# A minibinder against the tryptophan site of FtsZ

A tryptophan on a β-strand, beside a helix bearing methionine and isoleucine, was the landmark of this site on the cell division protein FtsZ from Bacteroidaceae. A 94-residue minibinder was modelled against it. The structures described here were computed, and every gain, loss or lack of change in binding is likewise an estimate rather than a measurement.

Target sequence: MEDYGYLVNEHEIECFSHSSSTDELVIRVKEVLDKLGEDLLNSSIDFERFVMIIEYNSQNELMMNEMNPIHEFIVKFVKDKKMCWGLSQHDDIEGVKITLVASK

Starting binder: SLSEEERLFFEVADEVLEELGLSPEDVDLEELFEVSKMVIRKLRERGVKNPFVGVYNPEFAPDGGKLKNLLLVPAFSDKEEAKEEMKEYEKILQ

Here is the predicted structure of the unmutated complex.
Amino acid sequence: MEDYGYLVNEHEIECFSHSSSTDELVIRVKEVLDKLGEDLLNSSIDFERFVMIIEYNSQNELMMNEMNPIHEFIVKFVKDKKMCWGLSQHDDIEGVKITLVASK
Amino acid sequence: SLSEEERLFFEVADEVLEELGLSPEDVDLEELFEVSKMVIRKLRERGVKNPFVGVYNPEFAPDGGKLKNLLLVPAFSDKEEAKEEMKEYEKILQ
């Protein structure tokens, strides 16, 4: 089992996560993305693969106009690299939380 | 082989696409966003605690263009689970 591969190098995987509880929609997402961008700029690792997990409160669901800054973030930092993103709804968070899992 | 959660995920996704009259090859971003939210709600009704609905489309990342495929991935609920799922997603992203 020698070709399971490059995916098992755990020191080359980072998990960045931030949240915002502000009620102003697009702003709650931009606040989190600014912090995630800072995490990526401060990292010495040139990541090649990303998973972005967007979690929102069921009473303040993520809106389509909030996807625009997320798209801009992906274009700026992920570019043409491999990316998976998705949504999860939670009753027990107060706003939005975005987690970016990145690996080399 | 697919886990029970993965089978439920795809079953629910198929139900939502059928209810909305959508083809996974032709969904645009707004449709995919709404599909994702509906799948999340249905999975929670079925007892999945923190379902995650994911999309992989290599054409998506460069310019935010129209998505041509819907990729649904297993739900996970914390950083350690996400790290383990990233290892699996590497195979999918190939």
């Amino acid at each position: 089992m020698e070709d399971y591969g490059y995916l098992v190098n755990e020191h080359e995987i980072e998990c960045f996560s931030h949240s915002s509880s502000t009620d102003e929609l697009v702003i709650r997402v931009k606040e989190v993305l600014d912090k995630l961008g800072e995490d990526l700029l401060n990292s010495s690792i040139d990541f090649e693969r990303f998973v972005m997990i967007i979690e929102y409160n069921s009473q303040n669901e993520l809106m389509m106009n909030e996807m625009n800054p997320i798209h801009e973030f992906i274009v700026k930092f992920v570019k043409d690299k491999k990316m998976c993103w998705g949504l999860s709804q939670h009753d027990d968070i107060e706003g939005v939380k975005i987690t970016l899992v990145a690996s080399k | 082989s697919l886990s029970e959660e993965e089978r439920l995920f795809f079953e629910v996704a198929d139900e939502v696409l059928e209810e909305l009259g959508l083809s996974p090859e032709d969904v645009d971003l707004e449709e995919l966003f709404e599909v994702s939210k509906m799948v999340i709600r249905k999975l929670r009704e079925r007892g999945v605690k923190n379902p995650f609905v994911g999309v992989y489309n290599p054409e998506f990342a460069p310019d935010g263009g129209k998505l041509k495929n819907l990729l649904l991935v297993p739900a996970f609920s914390d950083k350690e689970e996400a790290k383990e799922e990233m290892k699996e997603y590497e195979k999918i992203l190939q």

In the starting model, binder strand 1 paired with the target strand carrying W85 and L87. The binder's helix 2 lay across target M64, M67, W85 and L87, while its helix 3 reached target R49 and V51. Each trial made substitutions in the parent sequence, meaning the best design up to that point. Substituted positions always belong to the binder.

## Helix 2 and the surrounding rim

Trial 1 changed E to L at position 30, where the helix 2 glutamate had only grazed target M64. Computed binding stayed about the same, and the substitution was not kept. The leucine rested against target M64, but the salt bridge from binder R41 to target E61 disappeared, so gain and loss may have cancelled.

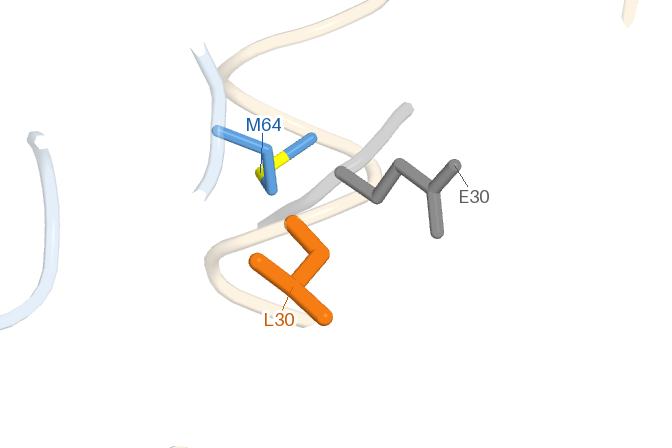
E to L at position 30 beside target M64, with the old side chain in gray, the new one in orange and the target in blue. Each close-up shows one of several predicted models, with close polar atoms joined by dashes; some don't hold up in repeat predictions, and the text doesn't count them.

Trial 2 combined K to R at position 37, V to I at position 53, F to D at position 76 and E to D at position 90. In the parent sequence, K37 touched target Y56, E61 and L62, and V53 shared a backbone hydrogen bond with target L87. Binder F76 lay against target I53, and E90 formed a salt bridge with target R49. The variant was predicted to bind worse and was dropped. It could not be placed reliably on the target, leaving the cause open, although putting a charge at a hydrophobic contact was one plausible cost.

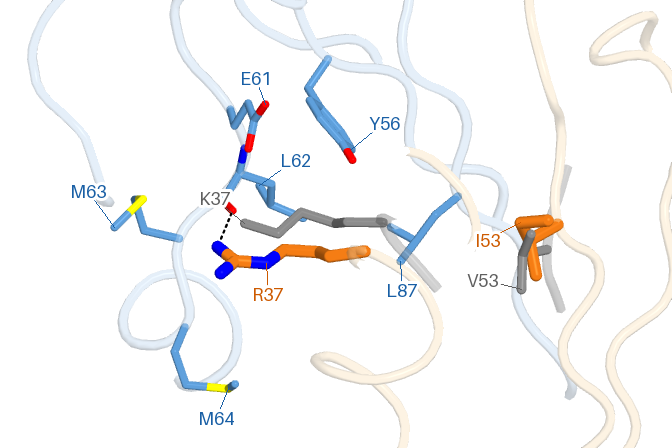
K to R at position 37 and V to I at position 53, with target Y56, E61, L62 and L87.

Trial 3 changed P to D at position 62, a loop residue with no lasting contact with the target. Predicted binding hardly moved, and the parent sequence stayed. The aspartate found no partner either, which probably explained the indifference.

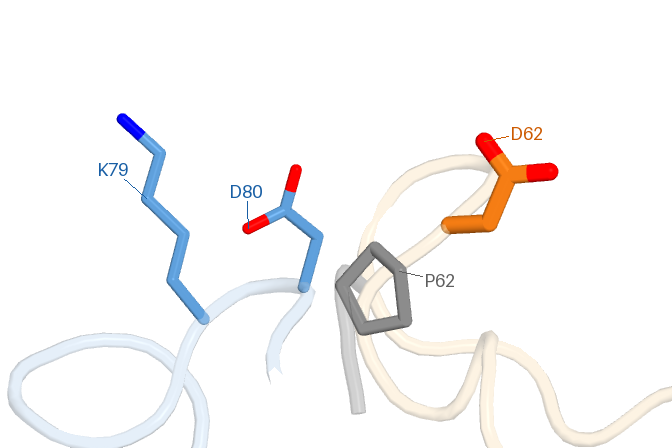
P to D at position 62, with target K79 and D80.

Trial 4 changed L to M at position 32, where helix 2 leaned on target W85. The substitution was expected neither to help nor to hurt and was left behind. Methionine kept the contact, suggesting that either nonpolar side chain could cover this part of the indole ring.

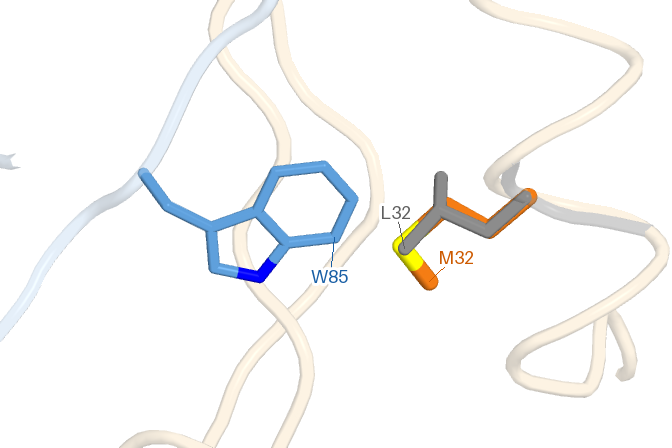
L to M at position 32 beside target W85.

Trial 5 changed E to W at position 90, the helix 3 residue paired with target R49. The variant was predicted to bind about as well as the parent sequence, which was retained. The binder shifted, and the tryptophan made no consistent contact. The salt bridge therefore appeared dispensable in this background.

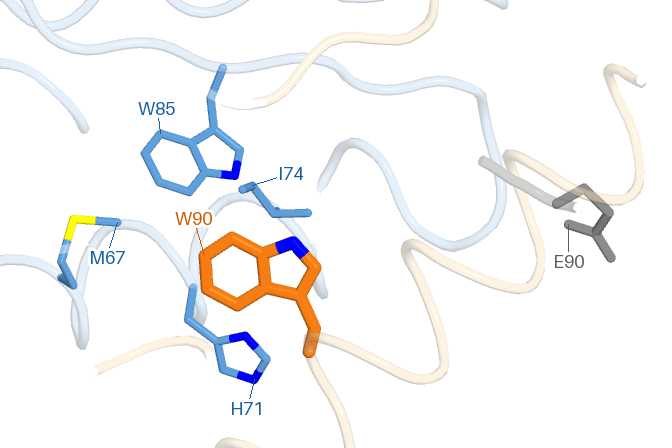
E to W at position 90, with the old binder overlaid on the new pose and target M67, H71, I74 and W85 drawn.

Trial 6 joined F to Y at position 33, L to I at position 67, K to L at position 79 and E to W at position 90. Binder F33 had sat among target L62, M63, M64, M67 and L87, while binder L67 had no regular partner. K79 had touched target C15, and E90 target R49. Computed binding was essentially unchanged, and nothing was carried forward. In a shifted pose, the tyrosine kept the old ring's neighbours and hydrogen-bonded to the backbone of target L62. Binder L79 met target I53 and E55, and W90 spread over target residues 49 to 51 and 82 to 84. Binder M86 lost contacts in that area, so the packing may simply have been redistributed.

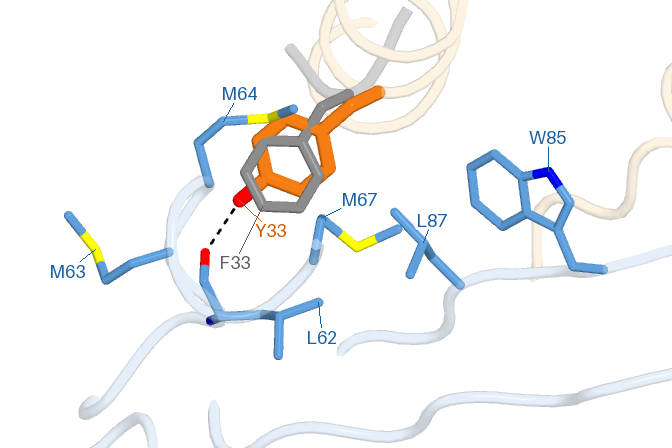
F to Y at position 33 among target L62, M63, M64, M67, W85 and L87.

## The methionine patch and the paired strand

Trial 7 made four substitutions: L to F at position 17, E to L at position 30, K to L at position 37 and Y to V at position 56. Binder L17 had no stable contact, E30 brushed target M64, and binder Y56 brushed target M83. K37 lay on target Y56, with a salt bridge to target E61 and a hydrogen bond to the backbone of target L62. This design was predicted to bind more tightly and became the parent sequence.

The pose moved, setting binder L37 among target Y56, L62, M64, M67 and L87. Binder L30 reached target H71, V56 met target C84, and F17 stayed out of contact. Leucine plausibly suited the largely nonpolar surroundings of position 37 better than lysine, whose charge is costly to bury. No substitution could be credited alone, however, and the one at position 30 had been neutral by itself.

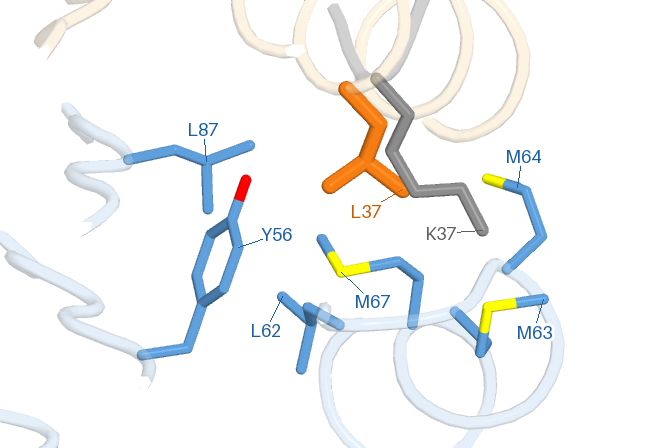
K to L at position 37 among target Y56, L62, M64, M67 and L87, with the old binder overlaid on the new pose.

Trial 8 changed I to L at position 40, a helix 2 residue touching target Y56, L87 and Q89. The modelled interface neither improved nor deteriorated, so isoleucine stayed. Leucine held the same neighbours and added target S88, suggesting that the exact branching mattered little here.

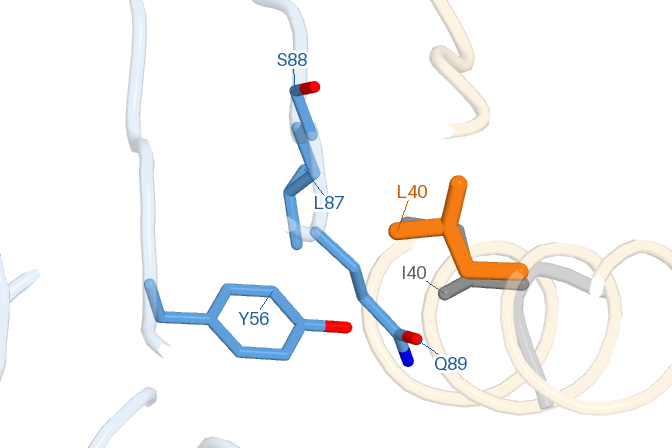
I to L at position 40, with target Y56, L87, S88 and Q89.

Trial 9 combined L to V at position 37, G to K at position 54 and P to W at position 62. L37 had occupied the patch around target M64 and M67. G54 in strand 1 had skimmed target W85 and G86, and P62 had skimmed target D80. Computed binding went down sharply, and the set was discarded. No dependable pose emerged. Valine may have underfilled the patch, or lysine may have crowded the paired strands, but neither idea could be checked against contacts.

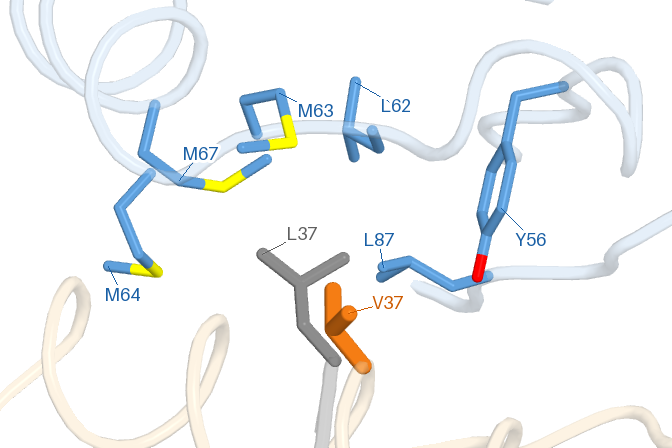
L to V at position 37, with target Y56, L62, M64, M67 and L87.

Trial 10 changed L to F at position 37, V to E at position 53 and D to S at position 63. L37 had filled the same patch, V53 had paired with the backbone of target L87, and the loop residue D63 had no fixed partner. The variant was predicted to bind far more weakly and was not kept. Its placement was too uncertain to read. An oversized ring in the patch and a charge on the pairing strand were both possible causes.

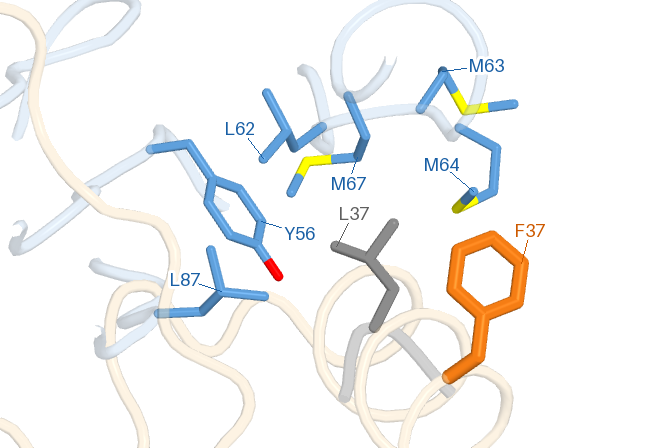
L to F at position 37, with the variant overlaid on the earlier pose near target Y56, L62, M64, M67 and L87.

Trial 11 brought together L to N at position 30, L to H at position 32, F to A at position 33 and D to Y at position 63. L30 had touched target H71, L32 target W85, and F33 target M64, M67, H71 and W85, while D63 was unengaged. The modelled interface deteriorated, and the parent sequence stood. Binder N30 lay against target M64, H32 stayed on target W85, and Y63 found nothing. A33 reached only target M64 and M67. A thinner hydrophobic face on helix 2 was the likely collective cost.

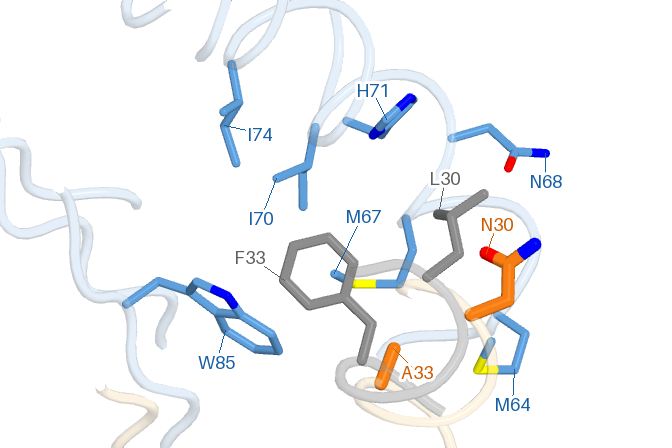
F to A at position 33 and L to N at position 30, with target M64, M67, H71, I74 and W85.

Trial 12 changed N to S at position 50, in the loop before strand 1, where asparagine hydrogen-bonded to the backbone of target D91. Predicted binding held level, and asparagine was retained. The pose shifted and serine made only glancing contact with target S88, Q89 and H90, so that hydrogen bond had probably contributed little.

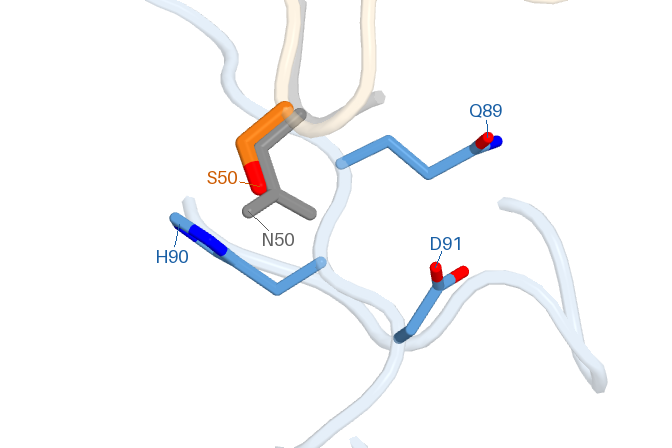
N to S at position 50 near target Q89, H90 and D91.

Trial 13 combined F to L at position 33, K to R at position 49, G to S at position 54 and Y to F at position 89. F33 had spanned target M64, M67, H71 and W85. K49 had lightly touched target Q89 and D91, as G54 had target W85 and G86, and binder Y89 had no persistent contact. Together the substitutions were expected to hurt, and they were dropped. With no trustworthy pose, contacts offered no explanation. Both trials that replaced G54 had lowered computed binding, though always with other substitutions present.

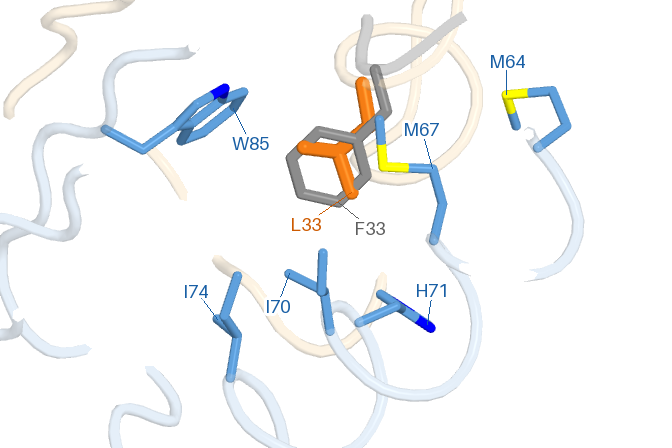
F to L at position 33, with target M64, M67, I70, H71, I74 and W85.

## The central contacts and the approach to helix 3

Trial 14 changed A to M at position 75, a loop residue that did not regularly touch the target. Computed binding went up, and the substitution entered the parent sequence. Methionine made no stable contact either. Elsewhere, binder F76 gained target W85 and R44 hydrogen-bonded to target S58, while I40 and F52 each lost some packing. The effect was presumably indirect, perhaps through the way the loop presented F76.

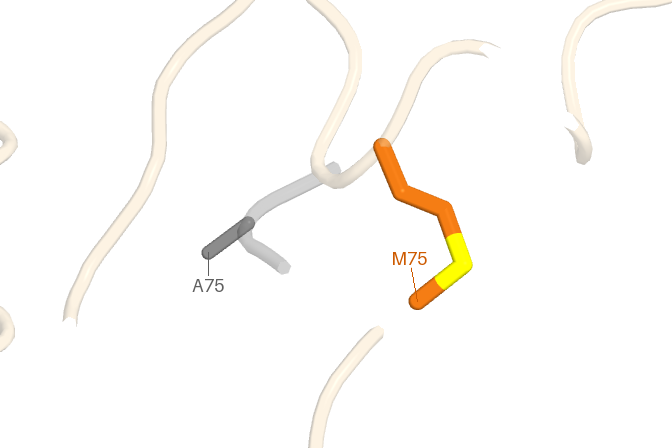
A to M at position 75, with the old binder overlaid on the new pose and no target residue near enough to draw.

Trial 15 changed E to L at position 31, L to K at position 37 and F to Y at position 52. E31 had no regular partner, L37 sat in the methionine patch, and F52 rested on target G86 and S88. The design was predicted to bind much worse and was set aside. In a shifted pose, lysine touched target Y56 and the backbone of target L62 but gave up target M64, M67 and L87. Binder Y52 gained hydrogen bonds to target E55 and H90, and L31 stayed free. The result fitted a preference for leucine at position 37 without isolating it, and the new hydrogen bonds did not rescue the design.

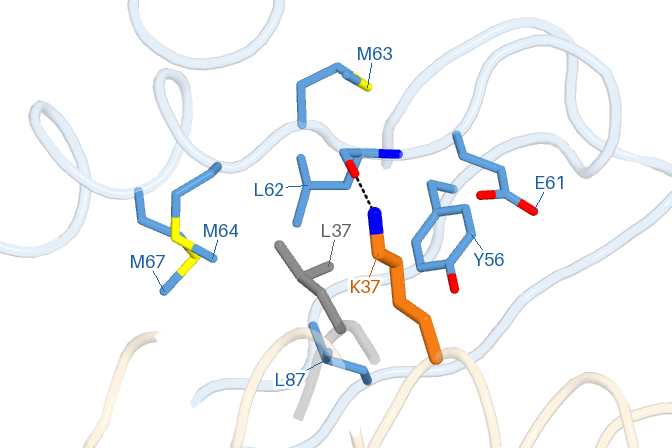
L to K at position 37, with target Y56, E61, L62, M64, M67 and L87.

Trial 16 combined V to Y at position 53, V to E at position 55 and F to V at position 76. The two valines had made backbone hydrogen bonds with target L87 and W85 respectively, and F76 had touched target I53, C84 and W85. The modelled interface deteriorated severely, leaving the parent sequence in place. The binder moved, and none of the new residues held a contact. Valine favors β-strand geometry, so replacing both may have undone the pairing even though its hydrogen bonds came from the backbone. Losing the ring at position 76 could also have contributed.

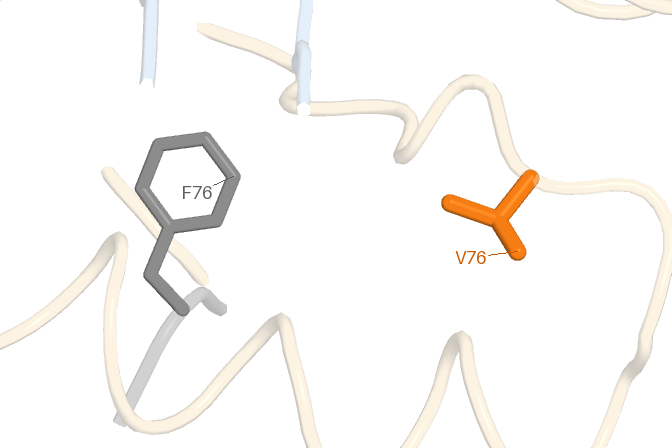
F to V at position 76, with the old binder overlaid on the new pose and no target residue within drawing range.

Trial 17 changed F to M at position 33, L to Y at position 70 and K to I at position 83. F33 had contacted target M64, M67, I70, H71 and W85, whereas binder L70 and K83 had no consistent partners. The variant was predicted to bind better, and all three substitutions were carried forward. Methionine kept the ring's contacts except target M64, binder I83 settled on target V51 and V101, and Y70 remained unengaged. A flexible fit beside target W85 or the new nonpolar contact from helix 3 could have been responsible.

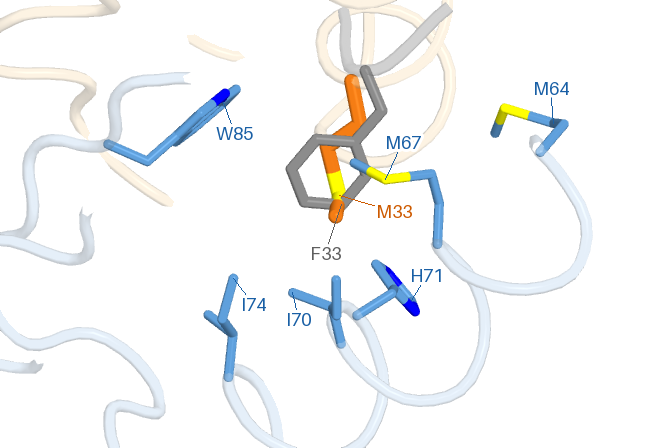
F to M at position 33 among target M64, M67, I70, H71, I74 and W85.

Trial 18 changed K to P at position 79, where lysine near the start of helix 3 had touched target V101. Computed binding went up, and proline was kept. It made no lasting contact, and some packing disappeared elsewhere, including that of binder I83 on target V101. The contacts did not explain the gain. Proline is often comfortable in the first turn of a helix and may have steadied the binder there.

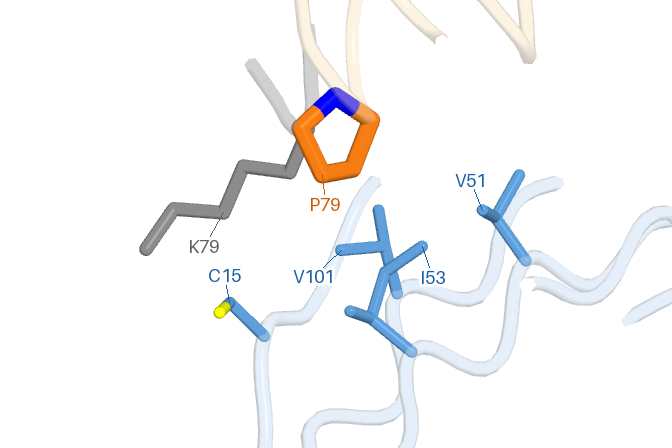
K to P at position 79, with target C15, V51, I53 and V101.

## The whole interface

The design from trial 18 was the best overall and was predicted to bind far more tightly than the starting binder, with a confidently modelled interface. It carried F17, L30, L37 and V56 from trial 7, M75 from trial 14, M33, Y70 and I83 from trial 17, and P79.

Final binder: SLSEEERLFFEVADEVFEELGLSPEDVDLLELMEVSLMVIRKLRERGVKNPFVGVVNPEFAPDGGKLKNYLLVPMFSDPEEAIEEMKEYEKILQ

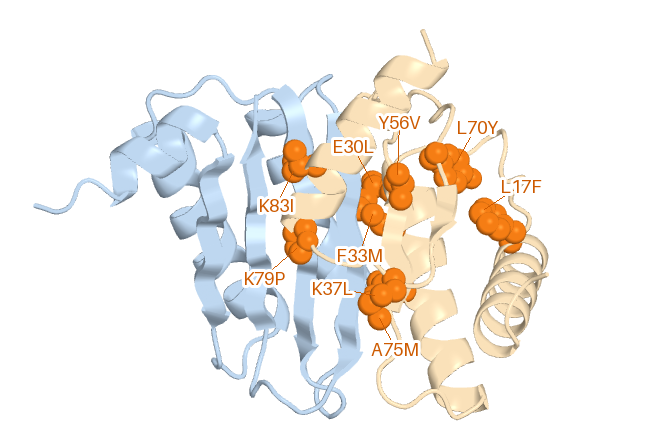
The final complex, with the target in pale blue, the binder in pale orange and side chains that differ from the start as orange spheres.

The predictions favored a binder that paired a strand with the target and covered the adjacent hydrophobic surface with a helix. On the strand, that meant valines at positions 53 and 55, opposite target L87 and W85, with glycine between them. On helix 2, it meant leucines at positions 29 and 32 against target W85, a long or aromatic side chain at position 33, and leucine at position 37 against target L62, M63, M64 and L87. Methionine filled position 33 in the best design. Binder F60 covered target I74 and V78, while R41 and E90 made peripheral salt bridges to target E61 and R49.

The predictions disfavored combinations that put charge on the paired strand, stripped nonpolar bulk from helix 2, or replaced L37 with a smaller, aromatic or charged residue, although all of that evidence came from grouped substitutions. Polar contacts at positions 50 and 90 could be lost with little computed effect. The only substitutions predicted to help on their own, methionine at position 75 and proline at position 79, made no stable target contact, so the residues that support the binding face deserve attention too.